# Designing a nanobody against a KaiB domain-containing protein

Target, a KaiB domain-containing protein from the Patescibacteria group: METPAILTQVILFISKNSIYTEITLREFKTVILELEKSQPFKAEIIDINERPDLAEKYKIEATPTLIIGNKRFIGEPKAEDILRIVQSDTLSLPT

Starting nanobody, numbered sequentially along the chain: QVQLVESGGGLVQAGDSLRLSCAASGRTISDYNMGWFRQALGKEREFVAVIRWVDDSTYYTDSVKGRFTISRDNAKNTVYLQMNSLKPEDTAVYYCARFQYLTSRGYYSEANYDYWGQGTQVTVSS

Predicted starting complex, target first:
């Protein structure tokens, strides 16, 4: 039996009323495609206007906000910057 | 809540084509992986096809590759299954379903789909 993979949670909070939503989603798709190469994860997109309860639960005060595991990225995502930080954290772990 | 309604099924002859539609109501499905399953009489429901949200890439069970095409029209909140060169062994109830994750591990497993249509019958006579 294979060792169970670690399931990283990925959540993007957006407002679908924003004129920047298409750009935000494009960057998010890039993050998703790269993360899929290295590890399993569960991903969601949450519109804060549709789910204000989840925005409150996660203490979301601005959109977009991207949560990857224990990291929080507030503001318009840049996939390159996000991936560099997430992958650097992985590389810095003890053997 | 999402409601999925399949249409386009019917009785056809071997070699014919048929296009199934899956219209979603309530919430949009444009941000989800969407799939088709089928269940022949006396058999378990099996995966047919999925289209991925992230890049519109598609995956098919081997028995339908080259004959079936899954597609979507986000403006109409609708997913399609174009079925060409139909065979009697394609006879089944076809179900549209929504995969509960944005990423596709386990899209062959019906347990990972959270909303299902009622099904549409496709019957292919020889």
């Amino acid at each position: 039996m294979e060792t169970p993979a670690i399931l990283t949670q990925v959540i993007l909070f957006i407002s679908k009323n924003s004129i920047y939503t298409e750009i935000t989603l494009r960057e998010f798709k890039t993050v998703i495609l790269e993360l899929e190469k290295s590890q399993p994860f569960k991903a969601e997109i949450i519109d804060i206007n549709e789910r204000p309860d989840l925005a409150e639960k996660y203490k979301i005060e601005a959109t977009p906000t991207l949560i990857i595991g224990n990291k929080r990225f507030i503001g318009e995502p840049k996939a390159e910057d996000i991936l560099r930080i997430v992958q650097s954290d992985t590389l810095s772990l003890p053997t | 809540q999402v409601q999925l309604v399949e249409s386009g099924g019917g009785l056809v002859q071997a070699g014919d084509s048929l296009r199934l539609s899956c219209a979603a109501s309530g919430r949009t499905i444009s941000d989800y992986n969407m799939g088709w399953f089928r269940q022949a009489l006396g058999k378990e429901r099996e995966f047919v096809a999925v289209i991925r949200w992230v890049d519109d890439s598609t995956y098919y069970t081997d028995s339908v590759k080259g004959r079936f095409t899954i597609s979507r029209d986000n403006a109409k909140n609708t997913v399609y299954l174009q079925m060409n060169s139909l065979k009697p062994e394609d006879t089944a109830v076809y179900y549209c379903a929504r995969f509960q994750y944005l990423t596709s591990r386990g899209y062959y497993s019906e347990a990972n789909y959270d909303y299902w249509g009622q099904g549409t019958q496709v019957t292919v006579s020889s």

All structures and binding outcomes here come from computation, not experiment.

## 1. Position 54

The starting nanobody is the first parent. Its V54, in CDR2, rests against K29, I32 and L33 on a target helix. What does V to Y at position 54 do?

Result: Predicted binding is much weaker, and the variant has no reliable pose. The ring may be too bulky for this spot.

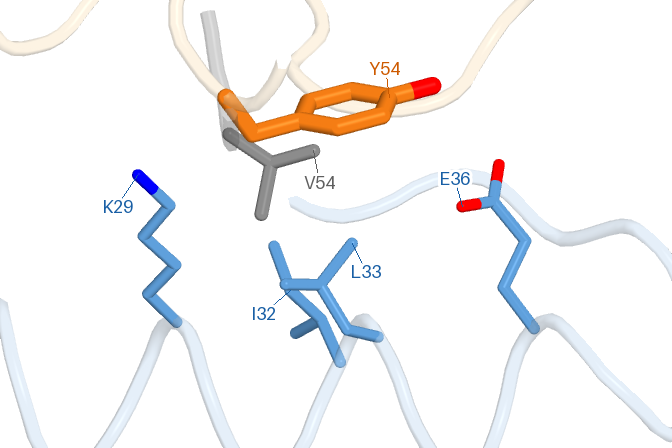
V to Y at position 54 near target K29, I32, L33 and E36, with the old side chain gray, the new one orange and target residues blue. Throughout, dashed lines are the polar contacts of just the one model drawn; the description keeps to bonds found in a majority of the models.

## 2. Positions 102 and 103

In CDR3, L102 packs against target strand residues A43, E44 and I45 and forms a backbone hydrogen bond with A43, while T103 touches target F41. What follows from L to K at position 102 with T to R at position 103?

Result: The pair is expected to reduce affinity sharply, and the binding mode becomes uncertain. Long, charged side chains may suit this partly hydrophobic surface poorly.

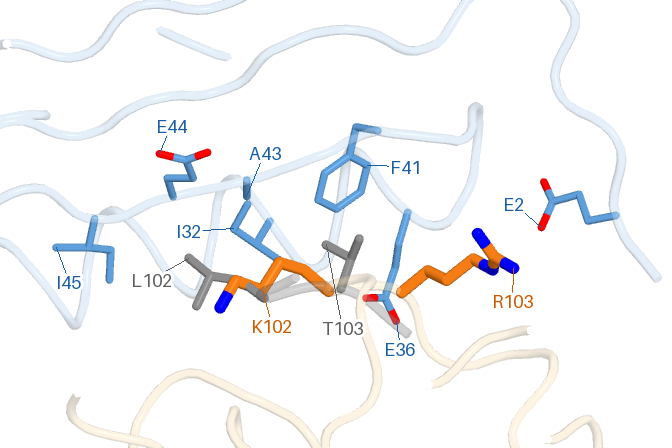
L to K at position 102 and T to R at position 103, near target F41, A43, E44 and I45.

## 3. Positions 54 and 105

V54 sits on the target helix, and R105 in CDR3 grazes target P40. How does V to I at position 54 fare with R to E at position 105?

Result: The variant is predicted to bind more weakly and cannot be placed with confidence. The extra carbon, the charge reversal or both could be responsible.

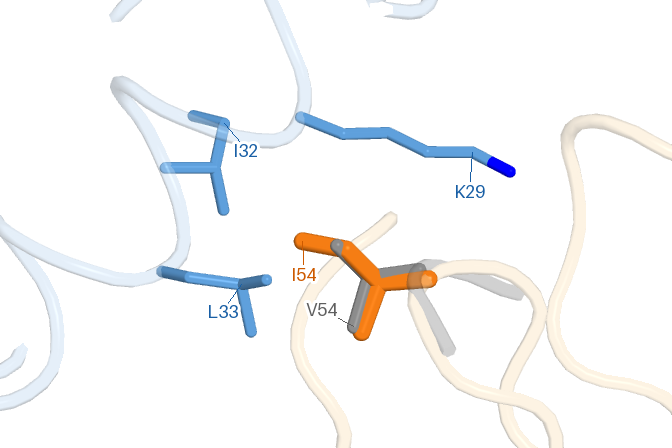
V to I at position 54, beside target K29, I32 and L33.

## 4. Position 54

What if V to W at position 54 puts a large hydrophobic ring system where valine meets target K29, I32 and L33?

Result: The modelled interface deteriorates badly, leaving no dependable pose. As with tyrosine, a lack of room is plausible.

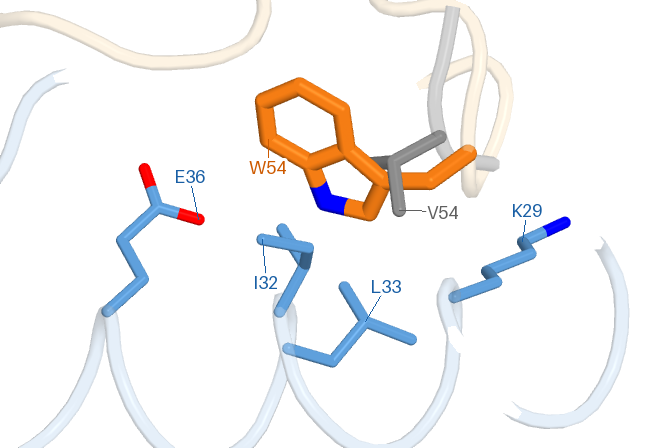
V to W at position 54, near target K29, I32, L33 and E36.

## 5. Positions 27 and 54

R27 in CDR1 lightly brushes target E50, while V54 contacts the helix. What happens when R to Y at position 27 joins V to Y at position 54?

Result: Predicted binding is far weaker, again without a settled pose. Y54 alone does the same, so this says little about position 27.

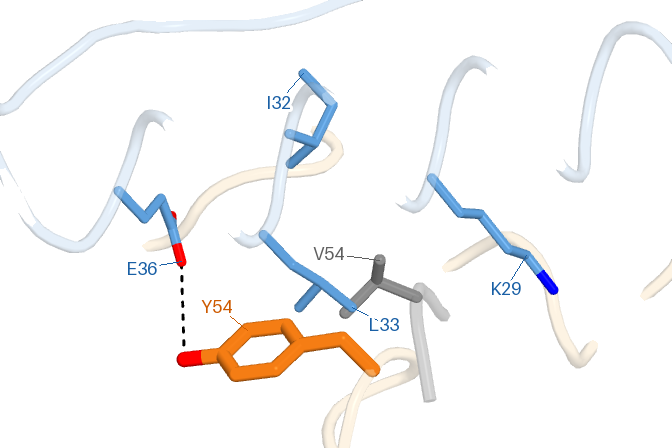
V to Y at position 54, with target K29, I32, L33 and E36.

## 6. Position 33

The binder's N33, in CDR1, has no consistent target contact. What does N to D at position 33 do?

Result: Predicted binding is essentially unchanged, and the parent stays. D33 also lacks a steady contact, so its charge probably matters little.

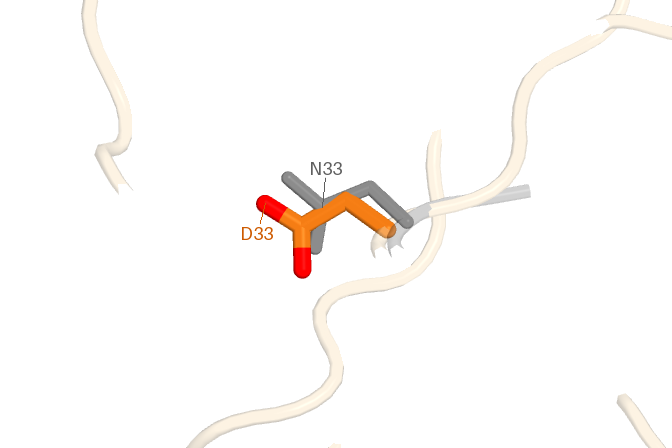
N to D at position 33, with no target residue close enough to show.

## 7. Positions 31 and 99

D31 in CDR1 forms a salt bridge with target K16, and F99 in CDR3 makes no lasting contact. How does D to T at position 31 fare with F to R at position 99?

Result: The mutations are expected to enhance affinity greatly, and both enter the parent. T31 gives up the salt bridge and packs against target I45, while R99 has no steady contact. The binder's W53, Y101 and L102 gain contacts with target L25, E44 and I32, respectively. A neutral residue may sit better beside I45, though this variant cannot separate the two mutations.

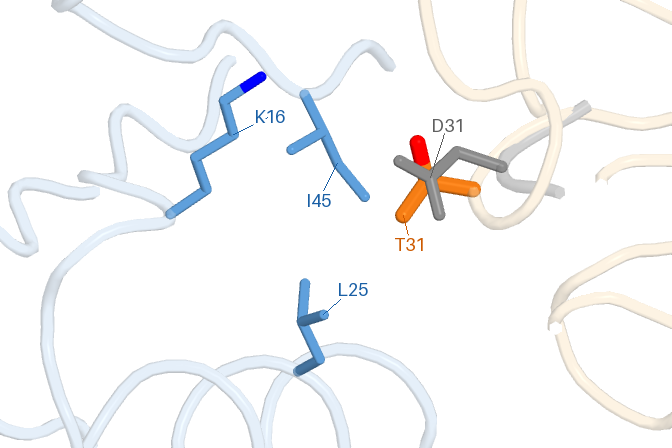
D to T at position 31, near target K16, L25 and I45.

## 8. Positions 32 and 53

The binder's Y32 just reaches target I45, while W53 in CDR2 spans target L25, F28, K29, I32 and I45. What comes of Y to G at position 32 with W to Y at position 53?

Result: This variant is predicted to bind much more weakly. G32 makes no steady contact. Y53 hydrogen-bonds to the L25 backbone but packs only against K29 and I45. Reduced hydrophobic coverage, a looser CDR1 or both may outweigh a new salt bridge from binder R27 to target E22.

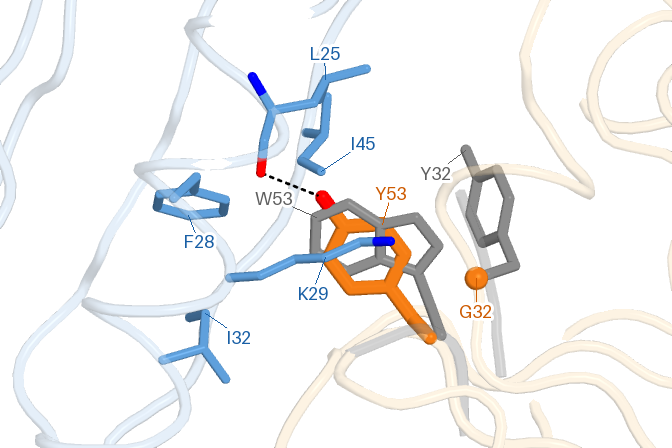
W to Y at position 53 and Y to G at position 32, near target L25, F28, K29, I32 and I45.

## 9. Positions 31 and 102

T31 touches target I45, and L102 lies against target I32, A43, E44 and I45. What is the effect of T to D at position 31 with L to I at position 102?

Result: The modelled interface deteriorates markedly. D31 restores the K16 salt bridge and still touches I45, perhaps placing its charge unfavorably against a hydrophobic side chain. I102 keeps the backbone bond to A43 but loses I32 and E44.

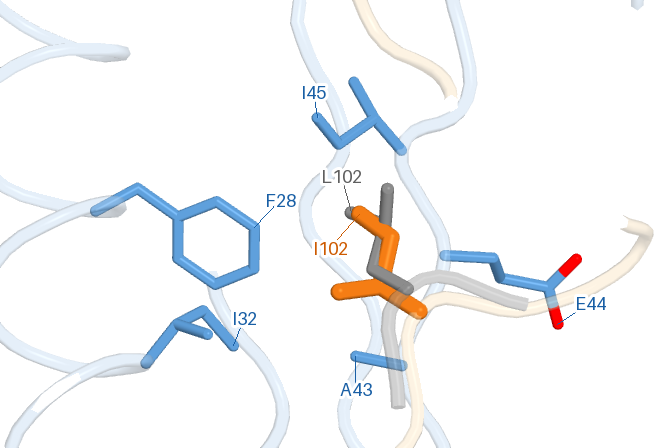
L to I at position 102, near target F28, I32, A43, E44 and I45.

## 10. Positions 33 and 102

N33 has no regular target partner, whereas L102 bridges the target's helix and strand. How does N to D at position 33 combine with L to I at position 102?

Result: Predicted binding barely changes, and the parent stays. I102 again loses I32 and E44, while binder D55 gains contact with target L33. Isoleucine seems tolerable, which points to D31 as the main liability in variant 9.

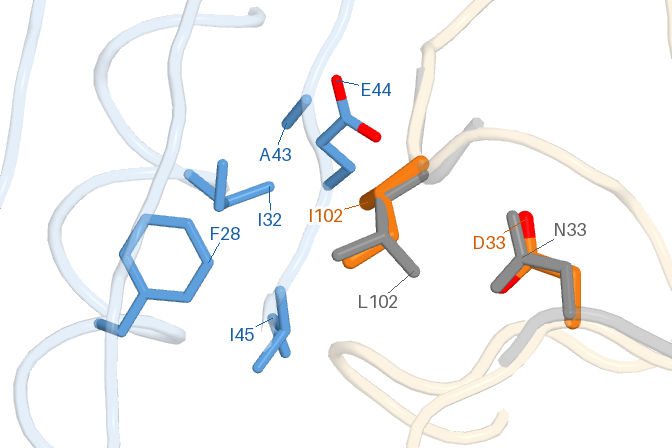
L to I at position 102 and N to D at position 33, with target I32, A43, E44 and I45.

## 11. Positions 101 and 102

Y101 in CDR3 lies on target K42 and E44, next to L102 on the strand. What about Y to L at position 101 with L to V at position 102?

Result: The pair is predicted to weaken binding severely. L101 retains only K42, and V102 holds A43 and I45 but loses I32 and E44. Despite new hydrogen bonds from neighboring residues, the smaller side chains probably cover the strand less well.

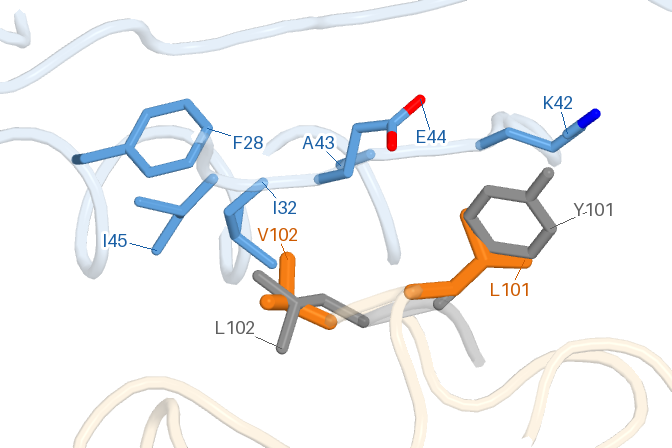
Y to L at position 101 and L to V at position 102, near target K42, A43, E44 and I45.

## 12. Positions 31 and 53

T31 and W53 both touch target I45, and W53 also covers part of the helix. What follows from T to I at position 31 with W to F at position 53?

Result: Predicted binding is weaker. I31 adds contacts with target I14 and L25, but F53, like Y53, packs only against K29 and I45. This recurring loss suggests that tryptophan's breadth matters.

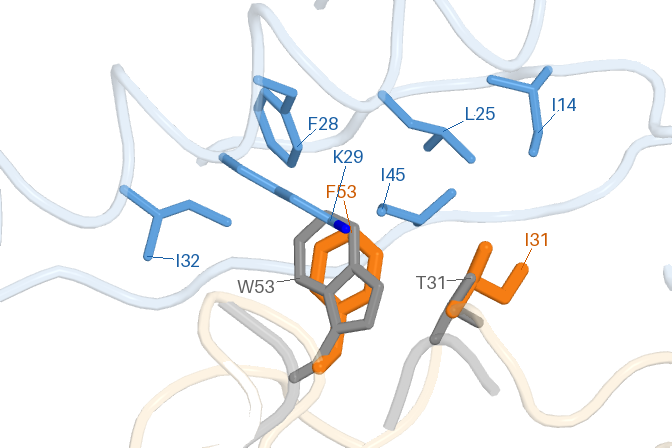
T to I at position 31 and W to F at position 53, near target I14, L25, F28, K29 and I45.

## 13. Position 103

T103 lies against target F41 and K42. How does the interface respond to T to W at position 103?

Result: The mutation is expected to reduce affinity greatly. W103 reaches target L7 and keeps K42 but leaves F41, while binder L102 loses I32 and E44. The bulky ring probably displaces CDR3.

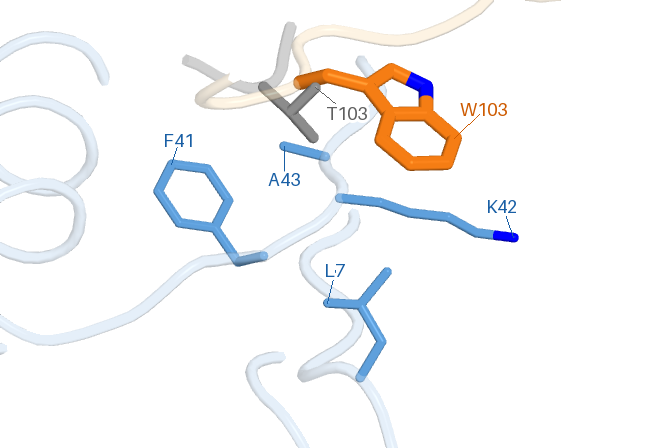
T to W at position 103, near target L7, F41, K42 and A43.

## 14. Positions 30 and 108

Neither S30 in CDR1 nor Y108 in CDR3 touches the target consistently. What do S to D at position 30 and Y to G at position 108 do together?

Result: The variant is predicted to bind more tightly and becomes the parent. D30 forms a salt bridge with target K16, and binder T28 hydrogen-bonds to the same lysine, although L102 loses I32. Pairing with K16 while keeping T31 may help, but an indirect effect of G108, which has no steady contact, remains possible.

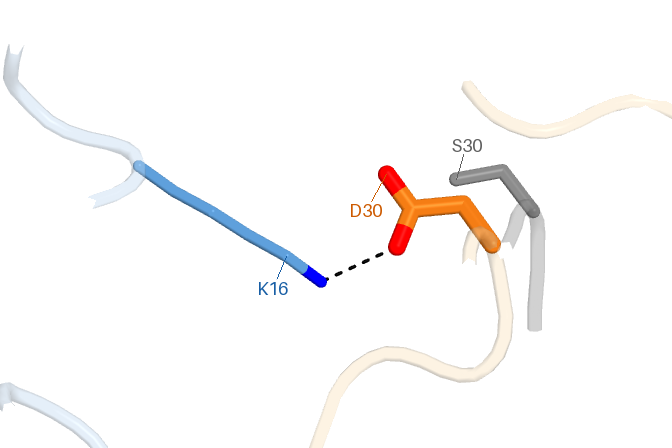
S to D at position 30, beside target K16.

## 15. Position 52

R52 in CDR2 forms a salt bridge with E36 on the target helix. What happens with R to Q at position 52?

Result: The modelled interface improves, and Q52 is carried forward. It has no steady contact itself, but binder T103 now hydrogen-bonds to E36, L102 regains I32, and T28 packs against target E50. Removing the arginine may free E36 for CDR3.

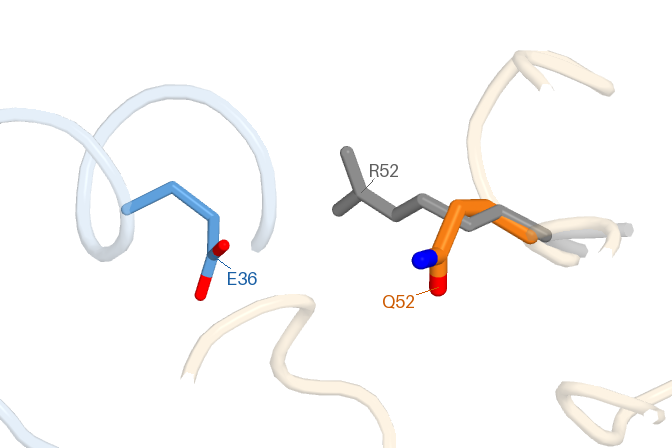
R to Q at position 52, near target E36.

## 16. Positions 55 and 103

D55 in CDR2 skims target L33, while T103 bonds to target E36 and touches F41. How does D to W at position 55 fare with T to A at position 103?

Result: Predicted binding is much weaker, with no trustworthy pose. Alanine lacks the hydroxyl that can bond to E36, and tryptophan may crowd the helix, so either could contribute.

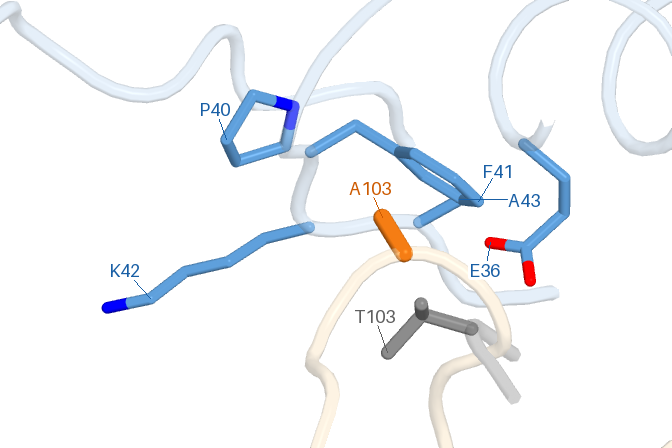
T to A at position 103, laid onto the parent's pose, near target E36, P40 and F41.

## 17. Positions 104 and 105

S104 hydrogen-bonds to target E36. R105 bonds to the backbone of target E36 and Q39 and packs against Q39 and P40. What comes of S to T at position 104 with R to F at position 105?

Result: The pair is predicted to weaken binding substantially. T104 keeps the E36 bonds, while F105 packs against P40, F41 and K42 but cannot replace arginine's hydrogen bonds. That loss may be the main cost, though CDR1 also loses contacts with target E50 and R51.

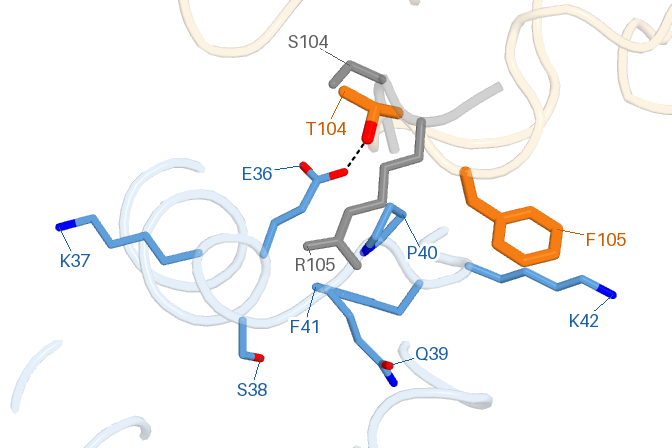
S to T at position 104 and R to F at position 105, near target E36, Q39, P40, F41 and K42.

## 18. Position 54

V54 still rests on target K29, I32 and L33. What does V to R at position 54 do?

Result: The mutation is expected to reduce affinity drastically, and no convincing pose emerges. Arginine is probably too long here, and K29 may repel its charge.

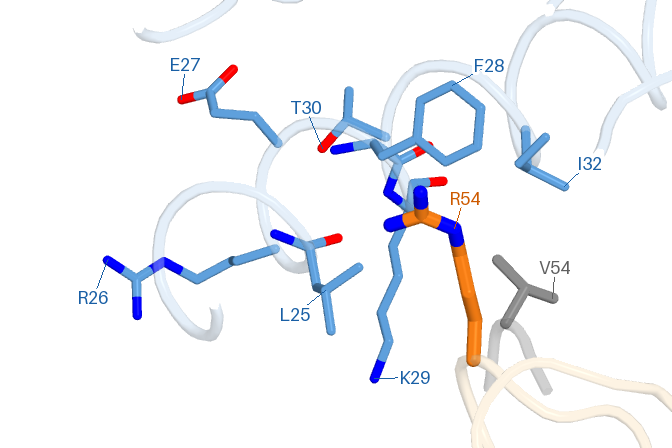
V to R at position 54, laid onto the parent's pose, near target F28, K29 and I32.

## What this target wants

The best design is variant 15, which carries D30, T31, Q52, R99 and G108. It has a confidently modelled interface and is predicted to bind much more tightly than the starting nanobody.

Its sequence: QVQLVESGGGLVQAGDSLRLSCAASGRTIDTYNMGWFRQALGKEREFVAVIQWVDDSTYYTDSVKGRFTISRDNAKNTVYLQMNSLKPEDTAVYYCARRQYLTSRGYGSEANYDYWGQGTQVTVSS

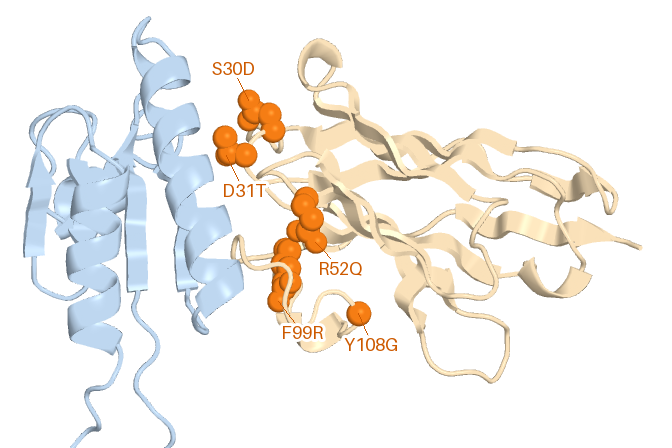
The final complex, with the target pale blue, the binder pale orange and side chains that differ from the start as orange spheres.

On the target helix, the predictions favor broad, hydrophobic W53 against L25, F28 and K29, with compact V54 against K29, I32 and L33. Along the target strand, they favor aromatic Y101 over K42 and E44, and leucine or isoleucine at 102 with a backbone bond to A43.

Around target E36, the favored arrangement has small hydroxyl side chains at 103 and 104, R105 bonding to the target backbone, and glutamine rather than arginine at 52. In CDR1, it has neutral T31 against target I45, acidic D30 paired with K16, and T28 bonding to K16 and E50.

The predictions argue against bulky residues at 54 or 103 and, less directly, against smaller rings at 53, aspartate at 31 and shrinking 101 and 102 together. They also discourage keeping a salt bridge for its own sake, since the modelled interface improves in variants that give one up at 31 or 52.